Designing a minibinder for Corynebacterium argentoratense acyl carrier protein

The binder covers a largely helical surface of the acyl carrier protein from Corynebacterium argentoratense, where a ridge of hydrophobic side chains runs among acidic ones. The binder itself has 70 residues, arranged as a helix and several strands. All structures here come from models, and every effect on binding is computed from them rather than measured.

Target sequence: MSDSFTPRVVNIISDATGLDAPMITPESTIDGLGIDSLSLIDICVRCEDEFGVRITDEDALGWRTIADMVDFVDGHSSR

Starting binder: SRRRRYNFEMSEEEQEFDIREVAERHSNAEVEEDDDTTTVKYTLPNGRRLTYTFTKKPGSDTVRVEVEVD

This is the structural model for those sequences.
Amino acid sequence: MSDSFTPRVVNIISDATGLDAPMITPESTIDGLGIDSLSLIDICVRCEDEFGVRITDEDALGWRTIADMVDFVDGHSSR
Amino acid sequence: SRRRRYNFEMSEEEQEFDIREVAERHSNAEVEEDDDTTTVKYTLPNGRRLTYTFTKKPGSDTVRVEVEVD
Repeated sequence: MSDSFTPRVVNIISDATGLDAPMITPESTIDGLGIDSLSLIDICVRCEDEFGVRITDEDALGWRTIADMVDFVDGHSSR
Repeated sequence: SRRRRYNFEMSEEEQEFDIREVAERHSNAEVEEDDDTTTVKYTLPNGRRLTYTFTKKPGSDTVRVEVEVD
């Protein structure tokens, strides 16, 4: 079907944080959405299982926007 | 080895906010406070268990966070 990662990552974020999916855009910053550090770890763990990626502290620390997160998952996905 | 997957630091103010957010999102989250240590545990819908250990750093207003998955 579609090979887009953005909708799948947005759904994971929405489920983990309770944010409405339309509020989560690639240009949104993680801080600007109010995503706390613990929720970010939650999101990372879900992404690892969903996409078959490995996400380290250093990887997540480097993300500022949702686009950064999506680009990482896209570039490392085995699925 | 697999018990410690993420390590980072945050302020005590951020700790308070983050724990509140987790408790709101995960109604069965367990929070336990001890001397300089706070532990938060919950299980994700996919079955992964997350254990957060917040340890206050001596002489600092920062907290070390260690996260265990599974």

The target's ridge consists of L38, I41 and V45, with D36, D42, E48, D49 and D57 around it. From here on, residues belong to the binder unless identified as the target's. Each variant is built on and compared with the parent, the best design so far.

N7, on the first strand, hydrogen bonds through its backbone to target D57. What does the shorter side chain of N7S do?

Result: Predicted affinity is about the same, and the parent stays. S7 makes the same bond, which probably depends little on the side chain.

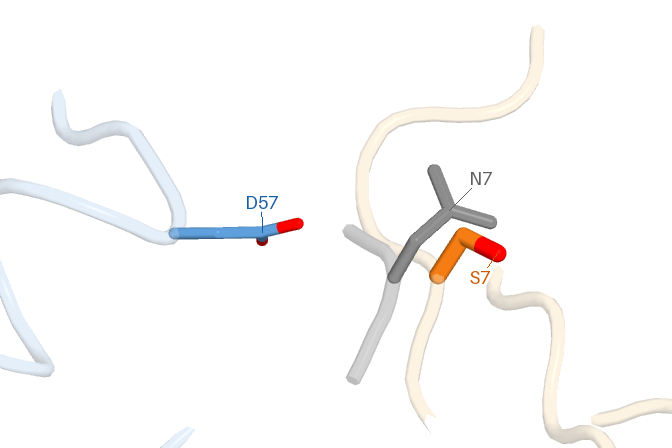
N7S beside target D57, with the old side chain in gray, the new one in orange and the target in blue. These views use one predicted model apiece and draw its polar contacts as dashes; only those that persist from model to model count as bonds in the text.

F8, on the first strand, rests against target S37 and I41, while Y42, on the third, hydrogen bonds to target D42. What happens when F8Y/Y42F adds a hydroxyl to one ring and takes it from the other?

Result: The pair is predicted to weaken binding greatly and is dropped. The model cannot place this binder reliably, so contacts offer no explanation. Burying a hydroxyl or losing the bond to target D42 could each be costly.

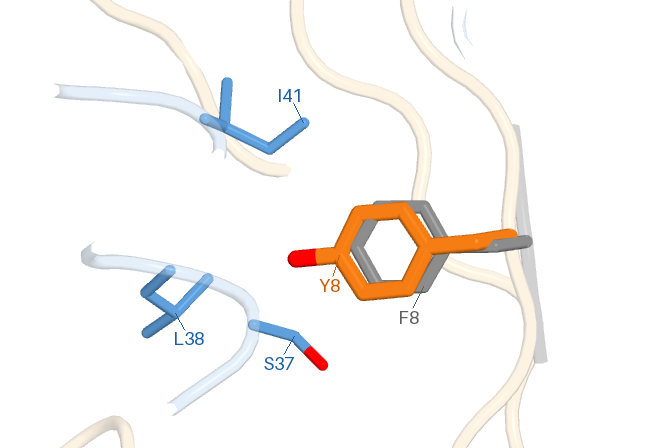
F8Y with target S37, L38 and I41.

Y6, on the first strand, touches target I41 and D57 and hydrogen bonds to target E48 and the I55 backbone. In the loops, R4 has no lasting contact and N46 hydrogen bonds to target D49. How does R4Q/Y6F/N46Q fare?

Result: This variant is predicted to bind more tightly and becomes the parent. F6 gives up the hydroxyl's bonds and lies against target I41, T56 and D57. Q46 both bonds to and leans on target D49, while Q4 stays free. Neighboring R5 now bonds to the target's I55 backbone and meets its R54, despite their like charges. The hydroxyl's departure may make room for R5, but no mutation can be credited alone.

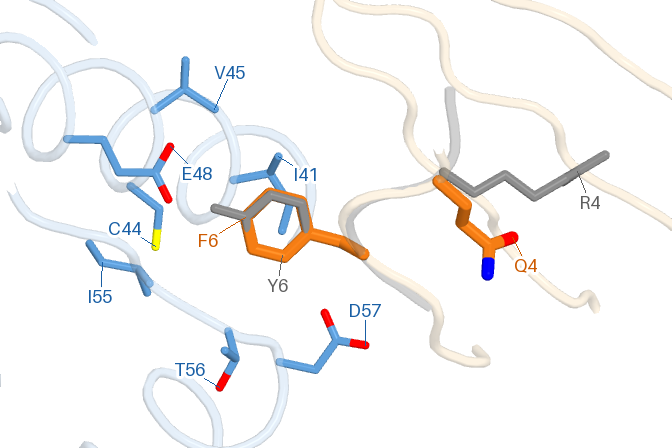
Y6F and R4Q with target residues including I41, E48, I55, T56 and D57.

V22, in the helix, touches target L38. What comes of adding a carbon with V22I?

Result: Predicted affinity decreases, so valine stays. I22 still meets target L38, and F8 now does too. The contacts do not explain the decline, though crowding is possible.

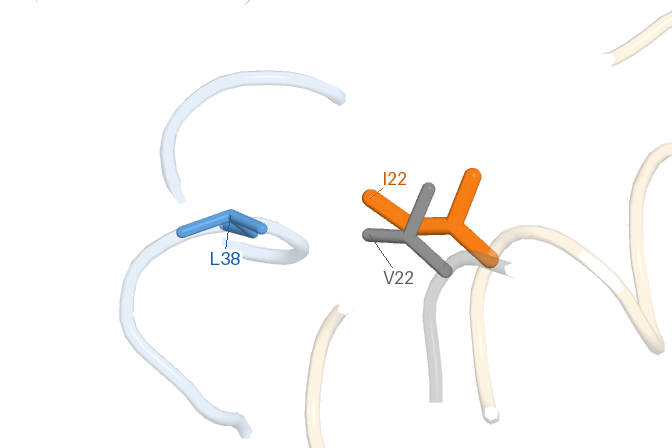
V22I next to target L38.

K57 sits in a loop without a consistent partner on the target. Does removing its charge with K57Q matter?

Result: The calculation shows no clear preference, and the parent is kept. Q57 also stays clear of the target, which probably accounts for the indifference.

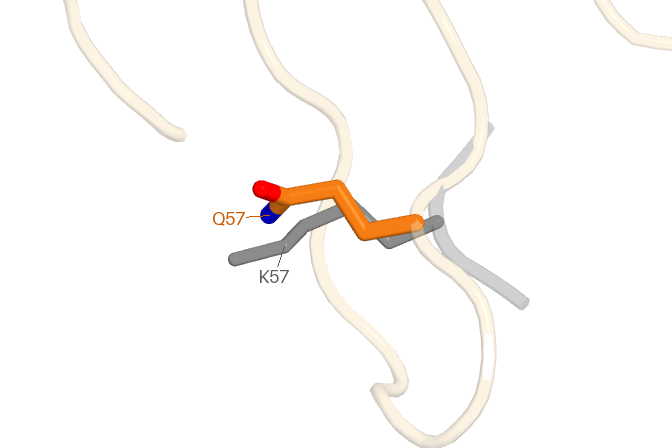
K57Q, with no target residue near enough to draw.

In the parent, R5 on the first strand forms a salt bridge with target E48, lies against target R54 and bonds to the target's I55 backbone. Q46 bonds to target D49. What if R5E/Q46E makes both acidic?

Result: The change is expected to reduce affinity sharply and is discarded. E5 only grazes target R54 and D57, E46 loses its hold, and R48 leaves target V45, although L50 reaches target D42. Repulsion from target E48 and D49 is a likely cause, with each mutation's share unknown.

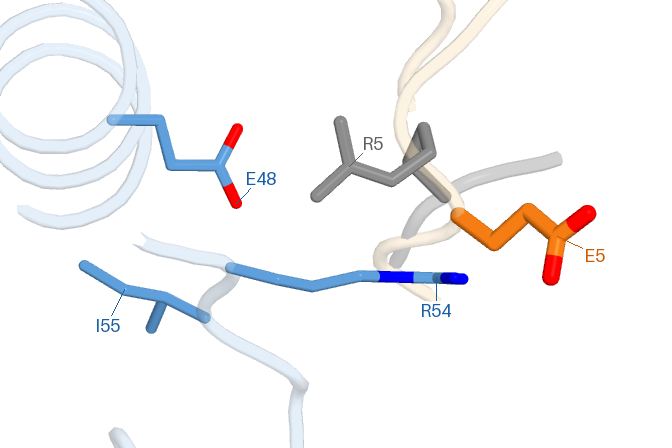
R5E with target E48, R54 and I55.

How does R5F alone compare, putting an aromatic ring where arginine bonds to target E48 and the I55 backbone?

Result: It is predicted to weaken binding, and R5 remains. F5 settles against target I41, C44, E48 and I55. R3 takes over the salt bridge to target E48, while P45 loses target R46. The added packing apparently does not repay the loss of arginine's polar contacts at this position.

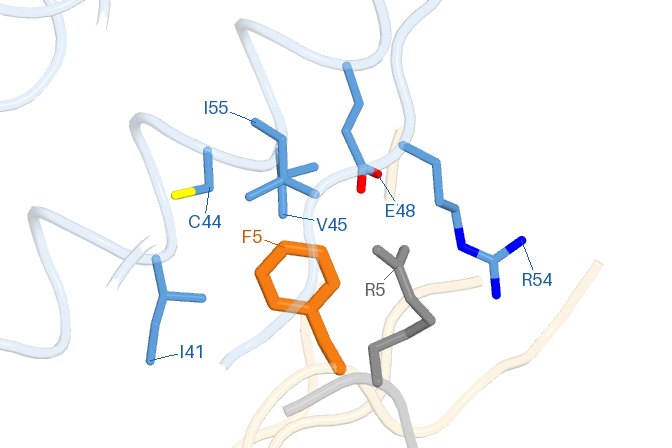
R5F among target I41, C44, V45, E48, R54 and I55.

L44, on the third strand, covers target V45 in the parent. What is the effect of L44V?

Result: The calculation disfavors it, so leucine is retained. V44 touches target R46 instead, and Q46 loses its bond to target D49, though Y42 and L50 gain packing against target D42. Leucine's longer reach may help seat the adjoining loop.

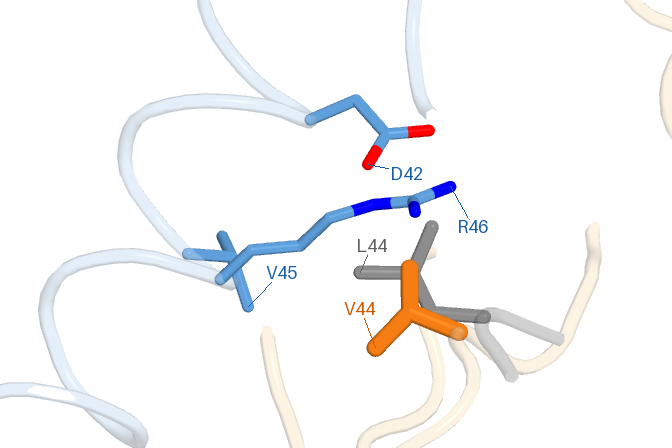
L44V with target D42, V45 and R46.

D18, in the helix, touches target L38 and the similarly charged D36. F54, on the fourth strand, also touches target L38, and R5 pairs with target E48. What follows from R5L/D18E/F54Y?

Result: This variant is predicted to bind more weakly and is set aside. The binder shifts, with L5 only brushing the target and Y54 making no regular contact. E18 hydrogen bonds to target S37 and R3 pairs with target E48, but F8 leaves target S37 and I41. The rearrangement may be the cost, and it cannot be traced to one mutation.

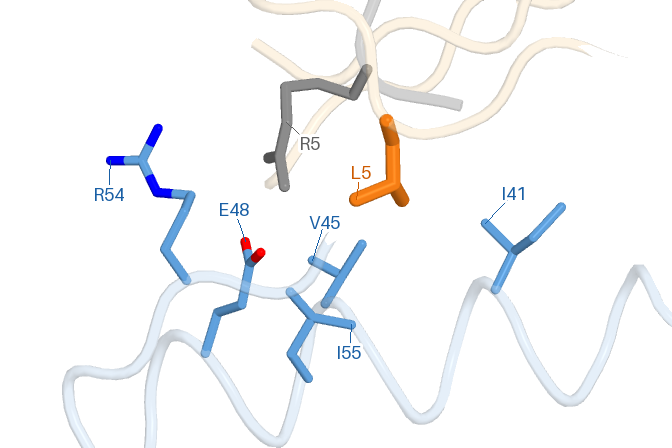
R5L with target I41, V45, E48, R54 and I55.

In the loop after the third strand, P45 rests on target R46 and Q46 bonds to target D49. Where does P45V/Q46R lead?

Result: Predicted affinity decreases, and the loop stays as it was. V45 makes no stable contact, and the new arginine merely skims target D49 and E50. Opposite charge nearby seems insufficient without suitable geometry, which proline may help to set.

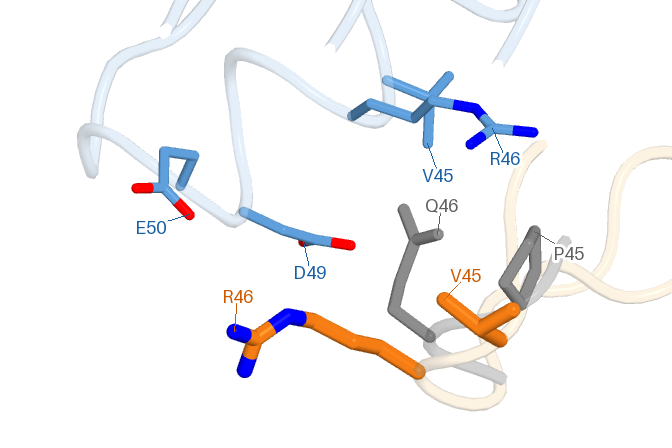
Q46R and P45V near target V45, R46, D49 and E50.

E21, in the helix, has no persistent contact with the target. What does E21N change?

Result: The mutation is expected to enhance affinity and is carried forward. N21 hydrogen bonds to target D36. A neutral amide can donate a bond to a carboxylate that glutamate would repel, which plausibly explains the gain.

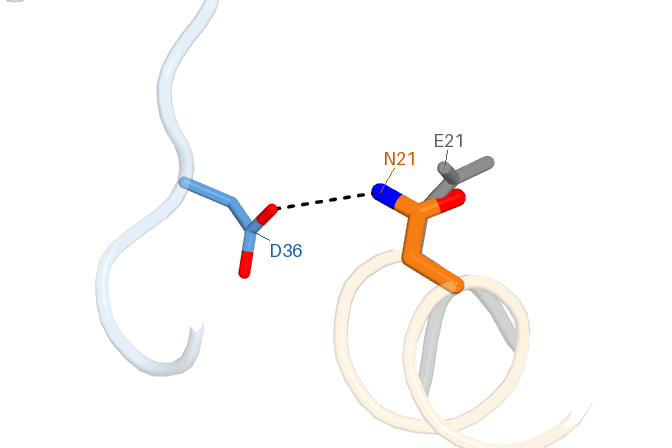
E21N beside target D36.

Y52, on the fourth strand, lies against target L38 and I41 and hydrogen bonds to the backbone of that leucine. How does the design respond to Y52F?

Result: Predicted affinity increases, and F52 joins the parent. The ring keeps its packing without the hydrogen bond. On this hydrophobic ridge, stripping water from the hydroxyl may cost more than its bond returns.

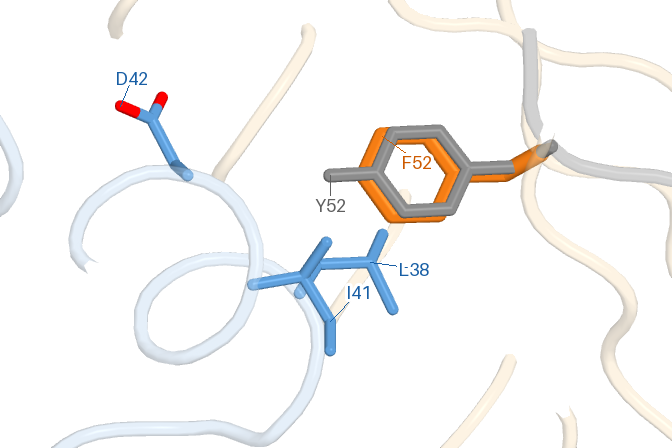
Y52F with target L38, I41 and D42.

R5 pairs with target E48, R25 in the helix touches target T17, and Y42 bonds to and rests on target D42. What is the combined effect of R5I/R25M/Y42K?

Result: The variant is predicted to bind far more weakly and is not kept. I5 touches target V45, leaving target E48 to R3, and M25 hardly reaches target T17. K42 forms a salt bridge with target D42 but sits near the positive target R46. That repulsion and the loss of R5's bonds may both contribute.

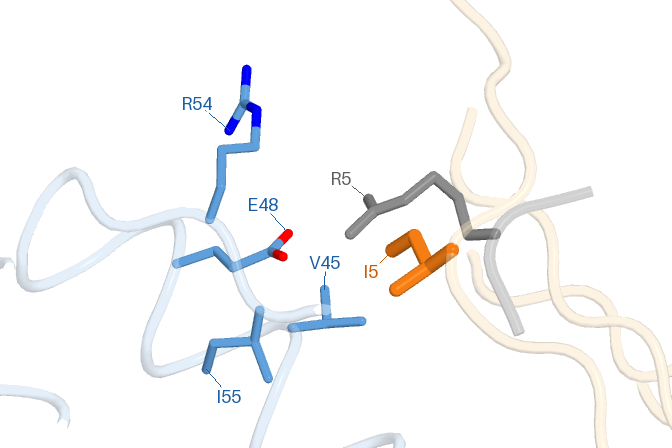
R5I with target V45, E48, R54 and I55.

With N7 bonded through its backbone to target D57 and R25 touching target T17, what does N7R/R25Y do?

Result: The pair is predicted to strengthen binding and gives the new parent. R7 keeps the backbone bond. Y25 lies across target A16, T17 and G18 and hydrogen bonds to the backbones of target D15 and G18. This broader fit is a plausible reason, although R7's charge near an acidic surface could also help, and the two are not tested separately.

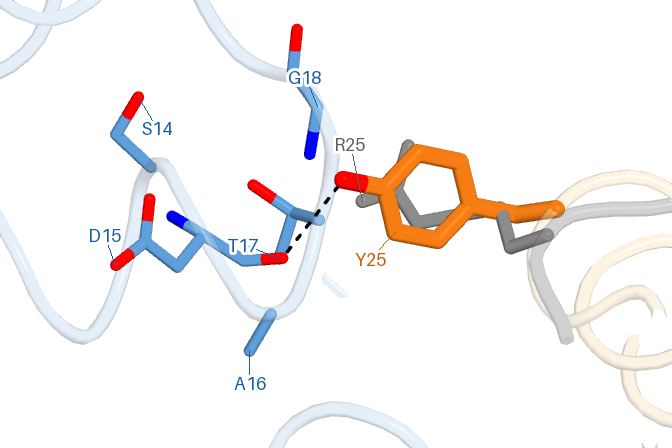
R25Y alongside target S14, D15, A16, T17 and G18.

In this parent, R5 still engages target E48, R54 and the I55 backbone. What does R5I do on its own?

Result: Predicted affinity decreases steeply, and the parent stands. I5 makes only a glancing contact with target D57. Q4 picks up the bond to the target's I55 backbone, while Y25 loses its bond to target G18. This mutation suffices for a large loss, so it may also explain much of the R5I/R25M/Y42K outcome.

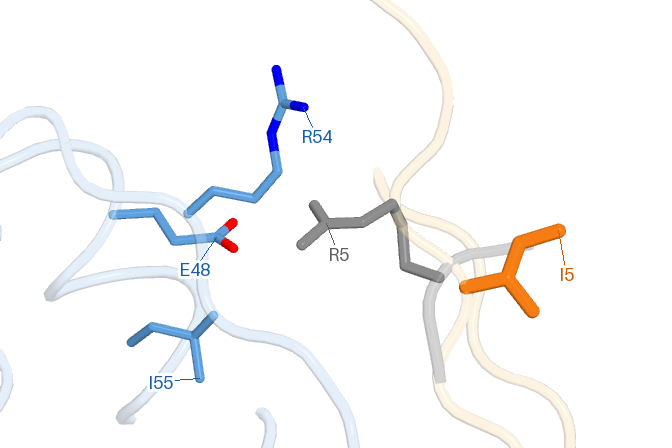
R5I near target E48, R54 and I55.

L50, on the fourth strand, contacts target D42 and V45, while R5 and Q46 bond to target E48 and D49, respectively. What happens when R5W/Q46Y/L50Y makes them all aromatic?

Result: The calculation strongly disfavors the variant, which is dropped. No dependable bound arrangement emerges, so clashes from the larger rings and lost polar bonds remain only guesses at the cause.

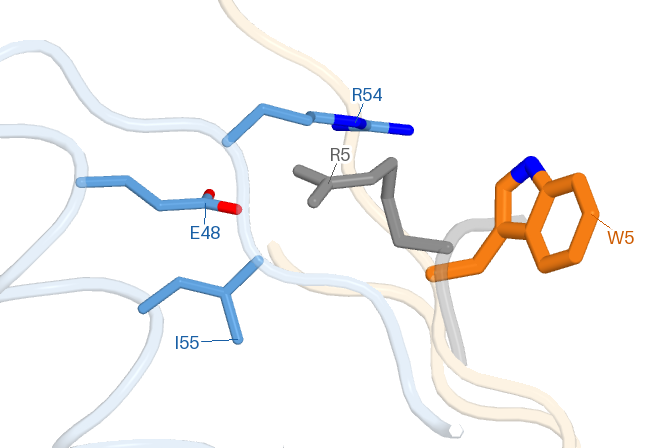
R5W with target E48, R54 and I55.

Tyrosine offers both a ring and a hydrogen bond donor. How does R5Y fare where arginine meets target E48, R54 and I55?

Result: It is expected to reduce affinity greatly, so arginine stays. Y5 touches target V45 and hydrogen bonds to target E48 and the I55 backbone, but there is no salt bridge. Q46 and R48 also lose packing against target D49 and V45, respectively. Hydrogen bonds alone apparently cannot replace arginine's charge and flexible reach.

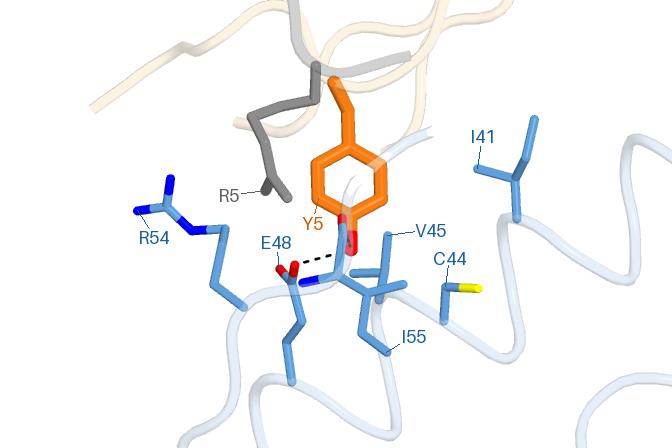
R5Y among target I41, C44, V45, E48, R54 and I55.

Along the first strand, R5 pairs with target E48, R7's backbone bonds to target D57, and F8 covers target S37 and I41. What comes of R5T/R7L/F8V?

Result: Binding is predicted to be much weaker, and none of the mutations is kept. L7 preserves the backbone bond, but T5 disengages and V8 scarcely reaches the ring's former partners. Farther away, L44, P45 and Q46 each lose a contact, suggesting that the first strand helps position the rest of the interface.

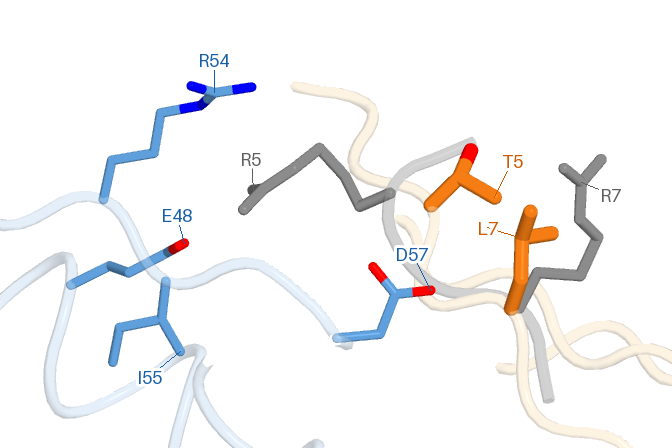
R5T and R7L with target E48, R54, I55 and D57.

F6 lies against target I41, T56 and D57, between R5's salt bridge and R7's backbone bond. What does R5N/F6T/R7Y do to this stretch?

Result: It is predicted to weaken binding severely, leaving the parent unchanged. N5 and Y7 hold no lasting contacts, and T6 retains only target D57. R3 pairs with target E48, which seems not to offset the loosened strand. The individual effects cannot be separated.

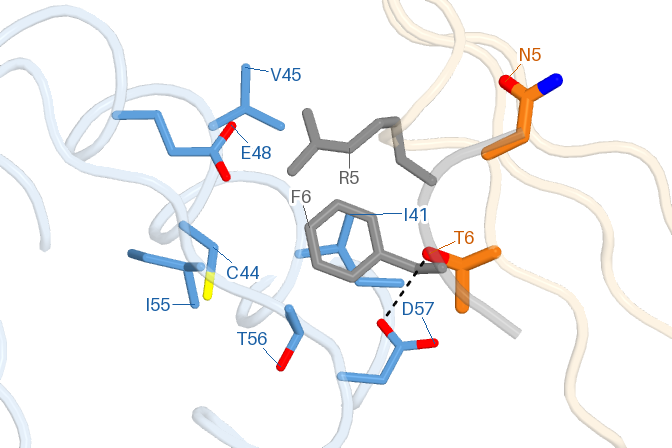
F6T and R5N with target residues including I41, E48, I55, T56 and D57.

The best design overall carries R4Q/Y6F/N7R/E21N/R25Y/N46Q/Y52F. It is predicted to bind far more tightly than the starting binder, and its interface is modelled with confidence.

Final binder: SRRQRFRFEMSEEEQEFDIRNVAEYHSNAEVEEDDDTTTVKYTLPQGRRLTFTFTKKPGSDTVRVEVEVD

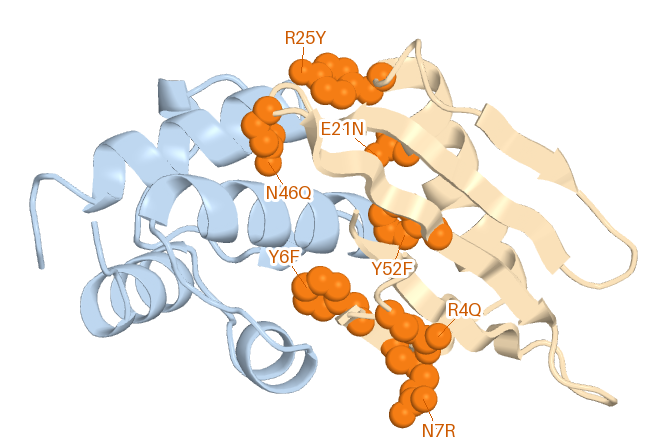
The whole final complex, with the target in pale blue, the binder in pale orange and side chains that differ from the start as orange spheres.

The predictions favor a nonpolar cover over the target's ridge. V22, F52 and F54 meet target L38; F6, F8, F52 and V67 meet target I41; and L44, L50 and V69 meet target V45. Fit matters here, since single mutations favor valine over isoleucine at 22, leucine over valine at 44, and phenylalanine over tyrosine at 52.

Around the ridge, the predictions favor positive charges and hydrogen bond donors that can reach the target's acids. The clearest case is arginine at 5, which pairs with target E48 and bonds to the target's I55 backbone. H26 and Y42 serve target D42, Q46 and R48 serve target D49, and the backbone at 7 bonds to target D57 with several different side chains. In the helix, the favored design lays Y25 along target D15 to G18. Neutral asparagine is preferred to glutamate at 21, although its bond to target D36 is not a steady feature of the final model.

Above all, the predictions argue against replacing R5, since every variant that does so is disfavored. They also suggest avoiding new acids opposite the target's acids and hydroxyls against its ridge. Less certainly, because the evidence comes from combined mutations, they favor keeping the rings at 6, 8 and 42 and the proline and glutamine at 45 and 46.